Computed substitutions in a minibinder against a YbaB/EbfC family protein

The target is a YbaB/EbfC DNA-binding family protein from Micromonosporaceae.

Target sequence: MSDSPEDLLRSFELQAREQAERAQLLSARLERHSATVESGDGAVRVTVDSTGGLAALRFGAAAQRLGYERLAELVLQTSQQAQARLAASMGEVVSDLYGDDSDTARFISQTYTERFPTVEPDEGGERR

Starting binder sequence: GISAEEFVKLLRDNDYEVEPLPSPSGDKLFRVWNPDLGEIYIVITKDGNVIIIPKLIAFLLQQ

Folding the sequences together gives this model.
């Protein structure tokens, strides 16, 4: 076992070359990765892309019976739920590509979970 | 492990370009480049572990 600077650099370079193929596979998989959530009443359906950005927003018939403030709250709640689903599903994507016992996979999954936390459905509906 | 400062110096001494990137979470995040490997994003943990991450993850960390 060696801790020399040359060994550390070589290890980094070998790791980087090995991960180039995984990075291409992950990039391609992320282009297809999204999450869609529909509110319980069907009024709002949100799709987010792999960055958590809004990719689609649709209103159902139930949306017509909501005032603008309630509809806006529902869009935000539904969007947060979609982002949380995106984060939860990312664990499978990274596990498939990096394996369950990968520091990289764990870091990526944690990044998504921290960026897109689970939010209780009632938080936006409670008056404070 | 190796400190982030020592590893960055090692990379720069070996013809890598290393750019520190902002991270609100406090992770030590860098963009690393050279002509052989191209553009690579790394995180250096408190324990001195070097983790290579995809570009998208690096951008999420910066926000």
């Amino acid at each position: 076992m060696s801790d020399s600077p040359e060994d550390l650099l070589r290890s980094f370079e070998l790791q980087a070359r090995e991960q180039a193929e995984r990075a291409q596979l992950l990039s391609a998989r992320l282009e297809r990765h999204s999450a869609t959530v529909e509110s319980g009443d069907g009024a709002v359906r949100v799709t987010v892309d792999s960055t958590g950005g809004l990719a689609a927003l649709r209103f159902g018939a139930a949306a017509q019976r909501l005032g603008y403030e309630r509809l806006a709250e529902l869009v935000l709640q539904t969007s947060q739920q979609a982002q949380a689903r995106l984060a939860a599903s990312m664990g499978e994507v990274v596990s498939d590509l990096y394996g369950d016992d990968s520091d990289t996979a764990r870091f990526i999954s944690q990044t998504y979970t921290e960026r897109f936390p689970t939010v209780e459905p009632d938080e936006g509906g409670e008056r404070r | 492990g190796i400190s982030a400062e020592e590893f960055v110096k090692l990379l720069r001494d070996n013809d890598y370009e290393v750019e520190p990137l902002p991270s609100p979470s406090g992770d030590k995040l860098f963009r690393v480049w050279n002509p052989d490997l191209g553009e690579i994003y790394i995180v250096i943990t408190k324990d001195g572990n070097v983790i290579i991450i995809p570009k998208l993850i690096a951008f999420l960390l910066q926000q």

All structures and outcomes here are predictions, and none has been checked by experiment.

The first candidate changes Val43 to Ile in the binder's third strand, where valine rests against target Phe107. It is predicted to bind comparably to its parent, the starting design, which is retained. Isoleucine keeps the contact, and its extra carbon appears to add nothing.

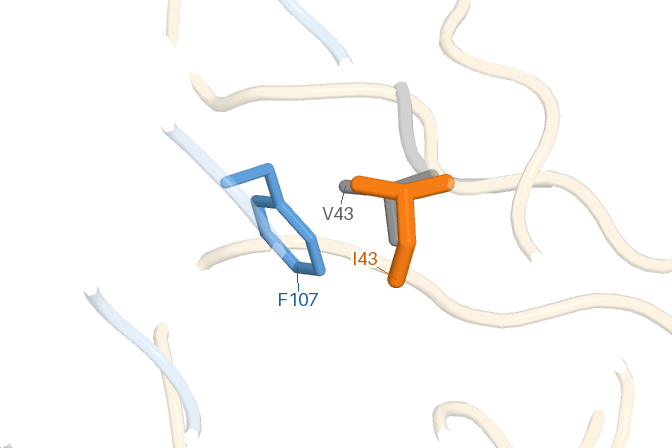
Val43 to Ile beside target Phe107, with the old side chain gray, the new one orange and target residues blue. Dashes in these pictures mark polar contacts in a single prediction; the text goes by what most predictions agree on, which may be fewer bonds.

The next candidate combines Asn14 to Pro and Ile57 to Arg. Asn14, in the first helix, touches target Leu9, while Ile57, in the second, meets target Ile108 and Tyr112. With these substitutions, predicted binding weakens sharply, and no reliable complex emerges. Proline may disturb the helix, or arginine may bring charge into a nonpolar patch; the two effects cannot be separated.

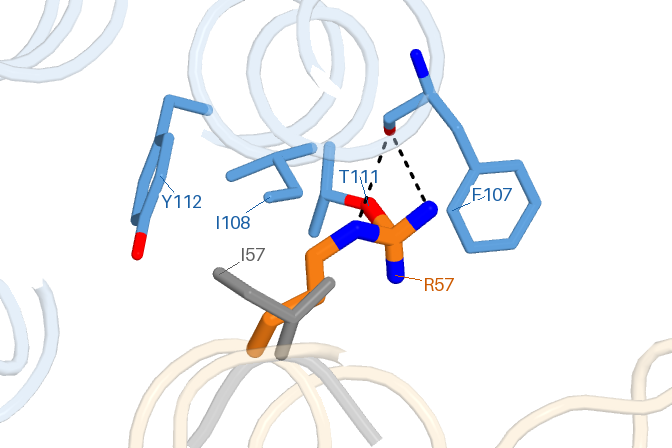
Ile57 to Arg near target Ile108, Thr111 and Tyr112.

Ile57 to Val shortens the same side chain that lies against target Ile108 and Tyr112. In silico, this looks like an upgrade, and it becomes the parent. Valine keeps target Ile108 and exchanges Tyr112 for Thr111. A smaller nonpolar group probably lets the helix seat more comfortably.

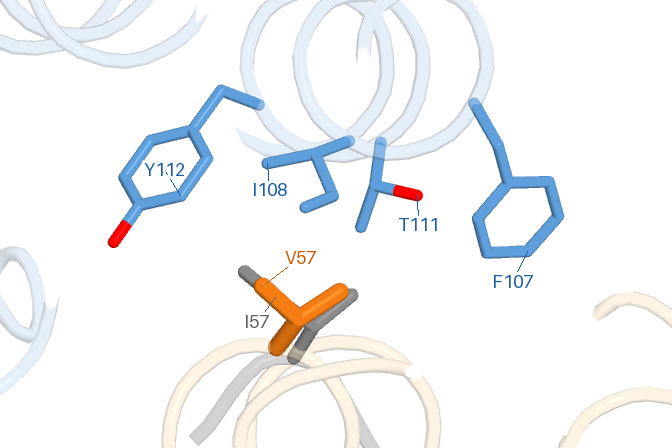
Ile57 to Val near target Ile108, Thr111 and Tyr112.

Leu10 to Phe, Ile52 to Leu and Ile53 to Tyr come together. Leu10 contacts target Pro5 and Leu9; in the fourth strand, Ile52 contacts target Ala16 and Gln19, and Ile53 target Phe107. If tested, this candidate should fall far behind the parent. It yields no dependable binding arrangement. Added aromatic bulk or the loss of strand-favoring β-branched residues could be responsible.

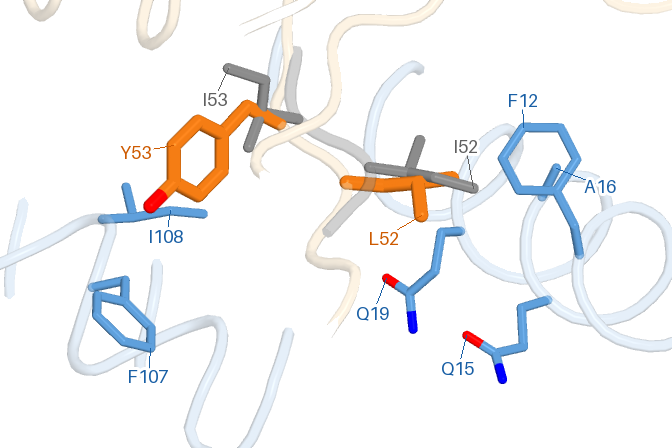
Ile52 to Leu and Ile53 to Tyr near target Ala16, Gln19 and Phe107.

Another candidate carries Phe7 to Tyr, Ile40 to His and Ile52 to Gln. Phe7 touches target Leu8 and Phe12, Ile40 also touches target Phe12, and Ile52 lies on target Ala16 and Gln19. It is a weaker predicted hit than the parent. Gln52 keeps its partners, but Tyr7 loses target Leu8, and His40 leaves Phe12 to graze target Ala16 and Ala20. Together, the more polar groups probably cover this hydrophobic stretch less well.

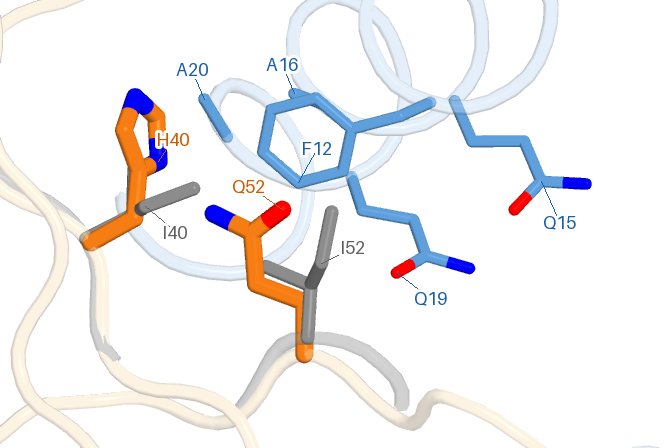
Ile52 to Gln and Ile40 to His near target Phe12, Ala16, Gln19 and Ala20.

Leu60 to Tyr alters a second-helix residue nestled against target Tyr112 and Phe116. Modelled binding weakens greatly. Tyrosine hydrogen-bonds to the backbone of target Ser50 and touches Tyr112 and Arg115, but gives up Phe116. The hydrogen bond apparently cannot make up for leucine's fit between the aromatic rings.

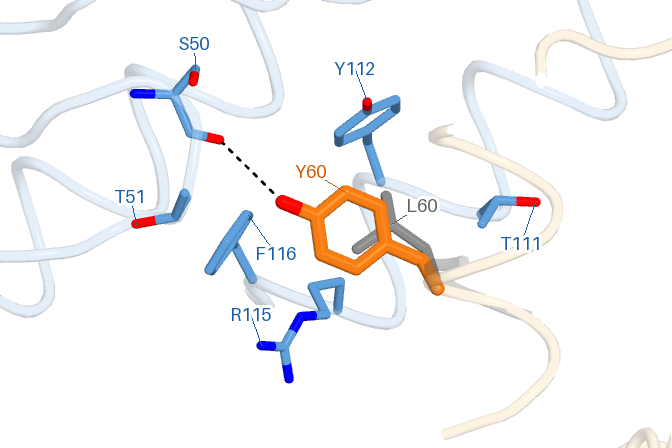
Leu60 to Tyr among target Ser50, Tyr112, Arg115 and Phe116.

Val43 to Leu is combined with Leu61 to Arg and Gln63 to Trp. Val43 touches target Phe107, Leu61 target Phe107 and Thr111, and the terminal Gln63 target Arg115. The computed result is a large downgrade. These contacts all persist, and Arg61 adds a salt bridge to target Glu114, although binder Pro54 loses target Ala23. The contacts offer little explanation, but show that a new salt bridge does not guarantee a better interface.

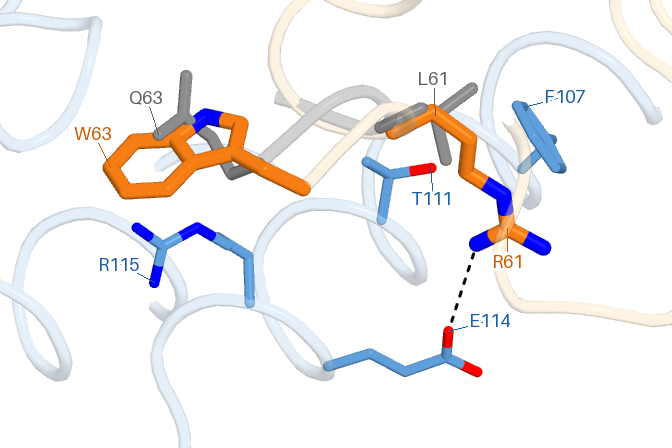
Leu61 to Arg and Gln63 to Trp near target Phe107, Thr111, Glu114 and Arg115.

Leu56 to His replaces a second-helix residue that spans target Leu30, Ser50, Thr51 and Tyr112. This candidate is expected to trail the parent. Histidine keeps only Leu30 of that set and turns toward target Ser27 and Glu31. The rigid ring seems to leave the target's loop uncovered without gaining a hydrogen bond.

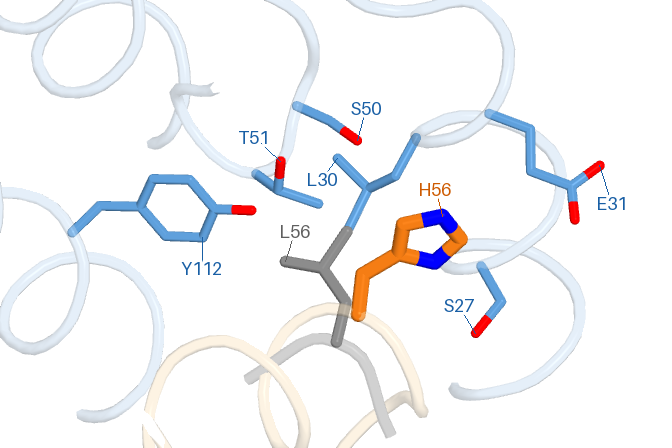
Leu56 to His among target Ser27, Leu30, Glu31, Thr51 and Tyr112.

Leu61 to Gln and Gln63 to Val alter the binder's C-terminal end, where Leu61 covers target Phe107 and Thr111 and Gln63 touches target Arg115. The pair gives a weaker predicted hit. Gln61 keeps both partners and hydrogen-bonds to target Thr111, whereas Val63 makes no lasting contact. Either the polar amide beside the aromatic ring or the lost terminal contact may be costly.

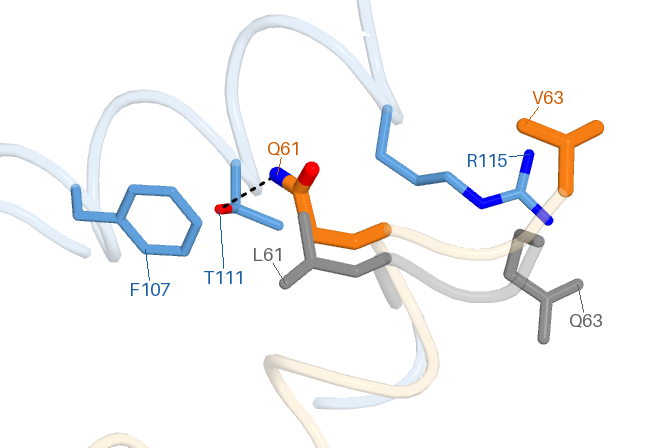
Leu61 to Gln and Gln63 to Val near target Phe107, Thr111 and Arg115.

Leu56 to Phe, Phe59 to Asn and Leu60 to Tyr all fall in the second helix. Leu56 contacts target Leu30, Ser50, Thr51 and Tyr112, Phe59 brushes target Thr51, and Leu60 meets target Tyr112 and Phe116. Predicted binding weakens. Phe56 shifts toward target Ser27 and Glu31, making a backbone hydrogen bond to Ser27, and Asn59 disengages. Tyr60 again misses target Phe116 and, given its effect alone, probably contributes to the decline.

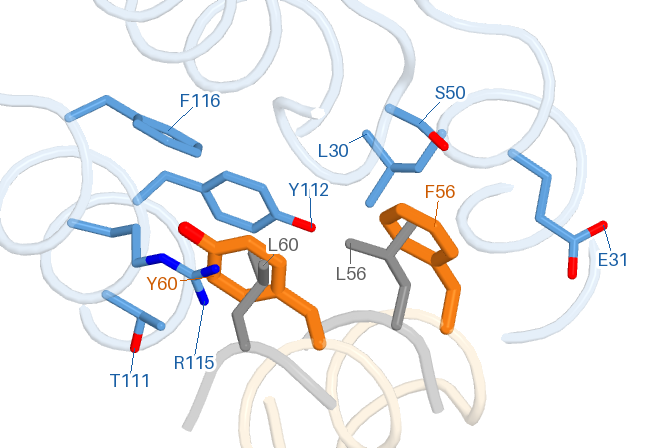
Leu56 to Phe and Leu60 to Tyr near target Leu30, Glu31, Tyr112 and Phe116.

Asn14 to Val and Ile52 to Val alter residues that touch target Leu9 and target Ala16 and Gln19, respectively. The calculation shows little net change, so the parent stays. Val14 keeps target Leu9, and Val52 keeps target Gln19 but not Ala16. Both sites appear to tolerate a small branched side chain.

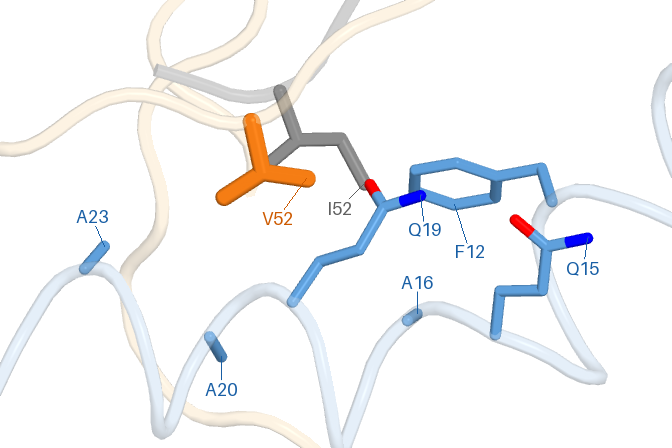
Ile52 to Val near target Ala16 and Gln19.

Pro54 to Arg changes the link between the fourth strand and second helix, where proline sits against target Ala23, Leu26 and Ile108. It should finish well behind the parent in a binding test. Arginine retains target Ala23, reaches Leu30 and hydrogen-bonds to Ser27, but abandons Leu26 and Ile108. Proline likely both fills a nonpolar recess and stiffens the turn.

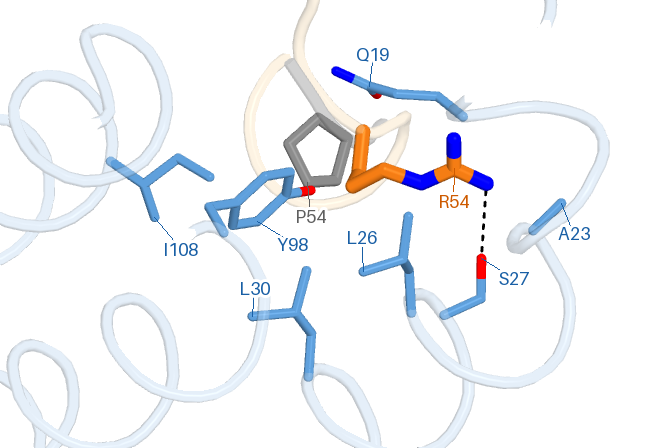
Pro54 to Arg among target Ala23, Leu26, Ser27, Leu30 and Ile108.

Val43 to Leu is now made alone, at the strand position facing target Phe107. It is a much weaker predicted hit. Leucine still touches the ring, but binder Ile51 loses it, and binder Pro54 loses target Ala23. Because isoleucine is tolerated here, β-branching probably matters more than size. This substitution could also account for the decline seen when it accompanies Arg61 and Trp63.

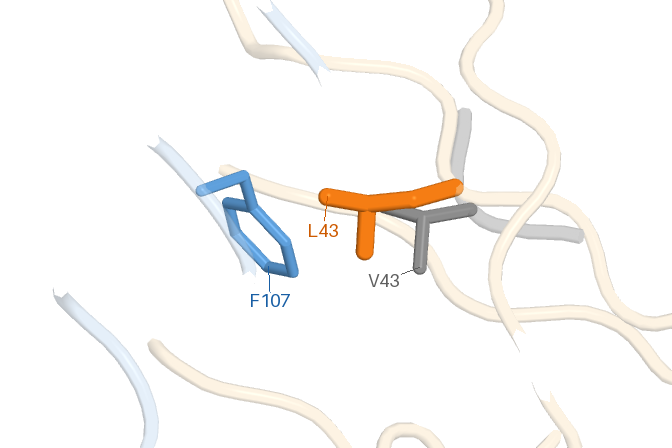
Val43 to Leu beside target Phe107.

Ile51 to Leu and Ile52 to Val are neighbors in the fourth strand. Ile51 faces target Thr104 and Phe107, and Ile52 faces target Ala16 and Gln19. Modelled binding improves, and both substitutions enter the parent. The existing partners remain, and Leu51 also reaches target Asp103. Since Val52 appears in an earlier neutral pair, leucine's reach is a plausible cause, though it is never tried alone.

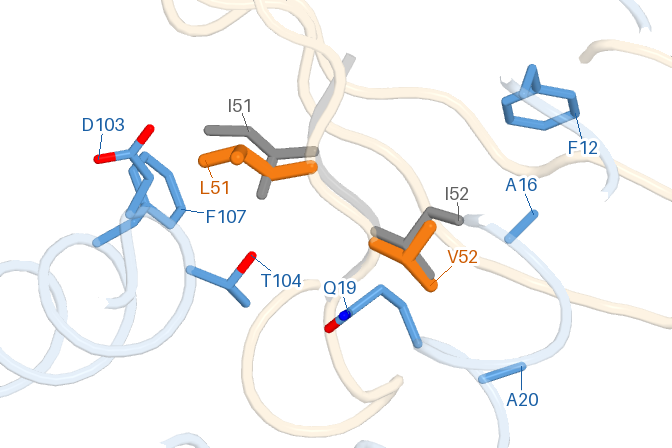
Ile52 to Val and Ile51 to Leu near target Ala16, Gln19, Asp103, Thr104 and Phe107.

Ile42 to Leu, Val52 to Lys and Leu56 to Tyr follow. Ile42 only skims target Phe12, Val52 contacts target Ala16 and Gln19, and Leu56 now rests on target Thr51 and Tyr112. In silico, this is a severe downgrade. Leu42 engages target Phe12, Lys52 keeps its partners, and Tyr56 trades target Thr51 for Leu30 and Ser50. Elsewhere, binder Asp27, Val50 and Pro54 lose contacts, suggesting that the combination unsettles the wider fit.

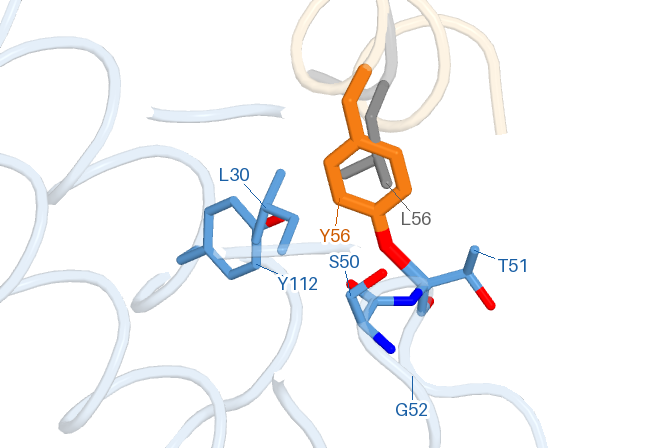
Leu56 to Tyr near target Leu30, Ser50, Thr51 and Tyr112.

Ile2 to Thr changes a residue near the binder's N-terminus that makes only glancing contact with target Leu8. The candidate is expected to run level with the parent and is not kept. Threonine settles against target Leu8, but this peripheral site seems to matter little.

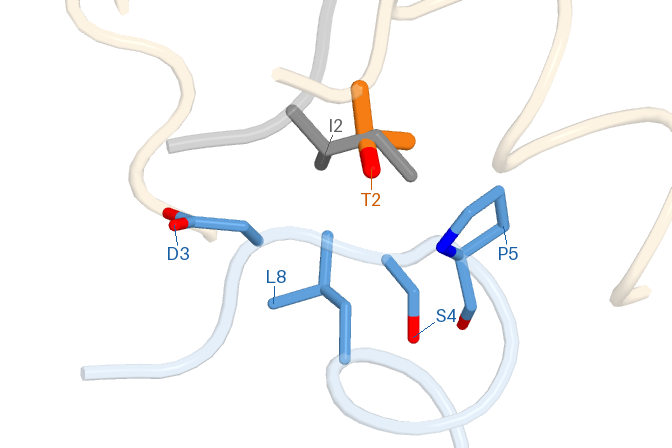
Ile2 to Thr near target Pro5 and Leu8.

Asn49 to Lys and Val50 to Ile, in the fourth strand, accompany Leu56 to Gln. Asn49 grazes target Asp103, Val50 contacts target Phe12, and Leu56 contacts target Thr51 and Tyr112. This is a stronger predicted hit, and all three substitutions are kept. Lys49 forms a salt bridge with target Asp103. Gln56 hydrogen-bonds to the side chain and backbone of target Ser27 while touching Leu30 and Thr51. Ile50 barely reaches target Gln19, but binder Ile42 now engages target Phe12. The new polar pairings plausibly help, although no substitution is isolated.

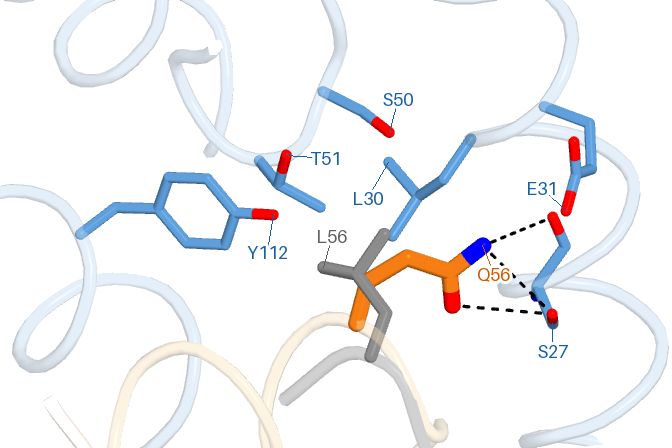
Leu56 to Gln among target Ser27, Leu30, Thr51 and Tyr112.

This candidate is the best overall and is predicted to bind far better than the starting design. It carries Lys49, Ile50, Leu51, Val52, Gln56 and Val57.

Final binder sequence: GISAEEFVKLLRDNDYEVEPLPSPSGDKLFRVWNPDLGEIYIVITKDGKILVIPKQVAFLLQQ

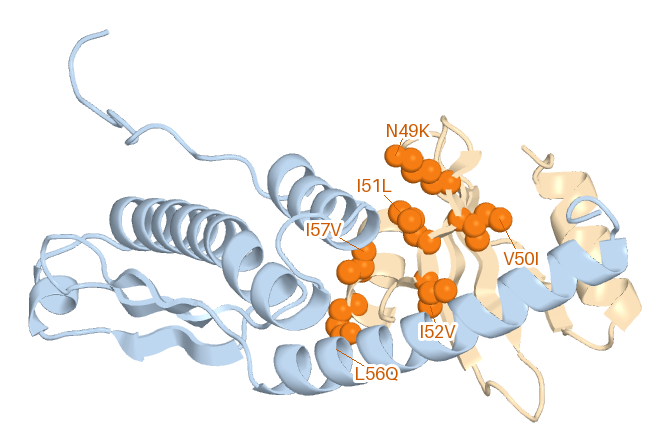
The final complex, with the target pale blue, the binder pale orange and side chains that differ from the start shown as orange spheres.

The predictions favor close nonpolar packing around two target phenylalanines. Target Phe12 is covered by binder Phe7, Leu11, Tyr16 and Ile42, and target Phe107 chiefly by binder Val43, Leu51, Ile53 and Leu61. On the binder, position 43 suits a β-branched residue, 54 proline, and 57 a small hydrophobic side chain against target Ile108 and Thr111. Position 60 suits leucine against target Tyr112 and Phe116, while valine suffices at 52. Polar groups are favored, in combination, where they find matching partners: binder Lys49 with target Asp103, and binder Gln56 with target Ser27.

The predictions disfavor leucine at 43, arginine at 54 and tyrosine at 60, and every candidate with a ring at 56 fares worse than its parent. A new hydrogen bond or salt bridge appears to be a poor trade when it disrupts the nonpolar packing.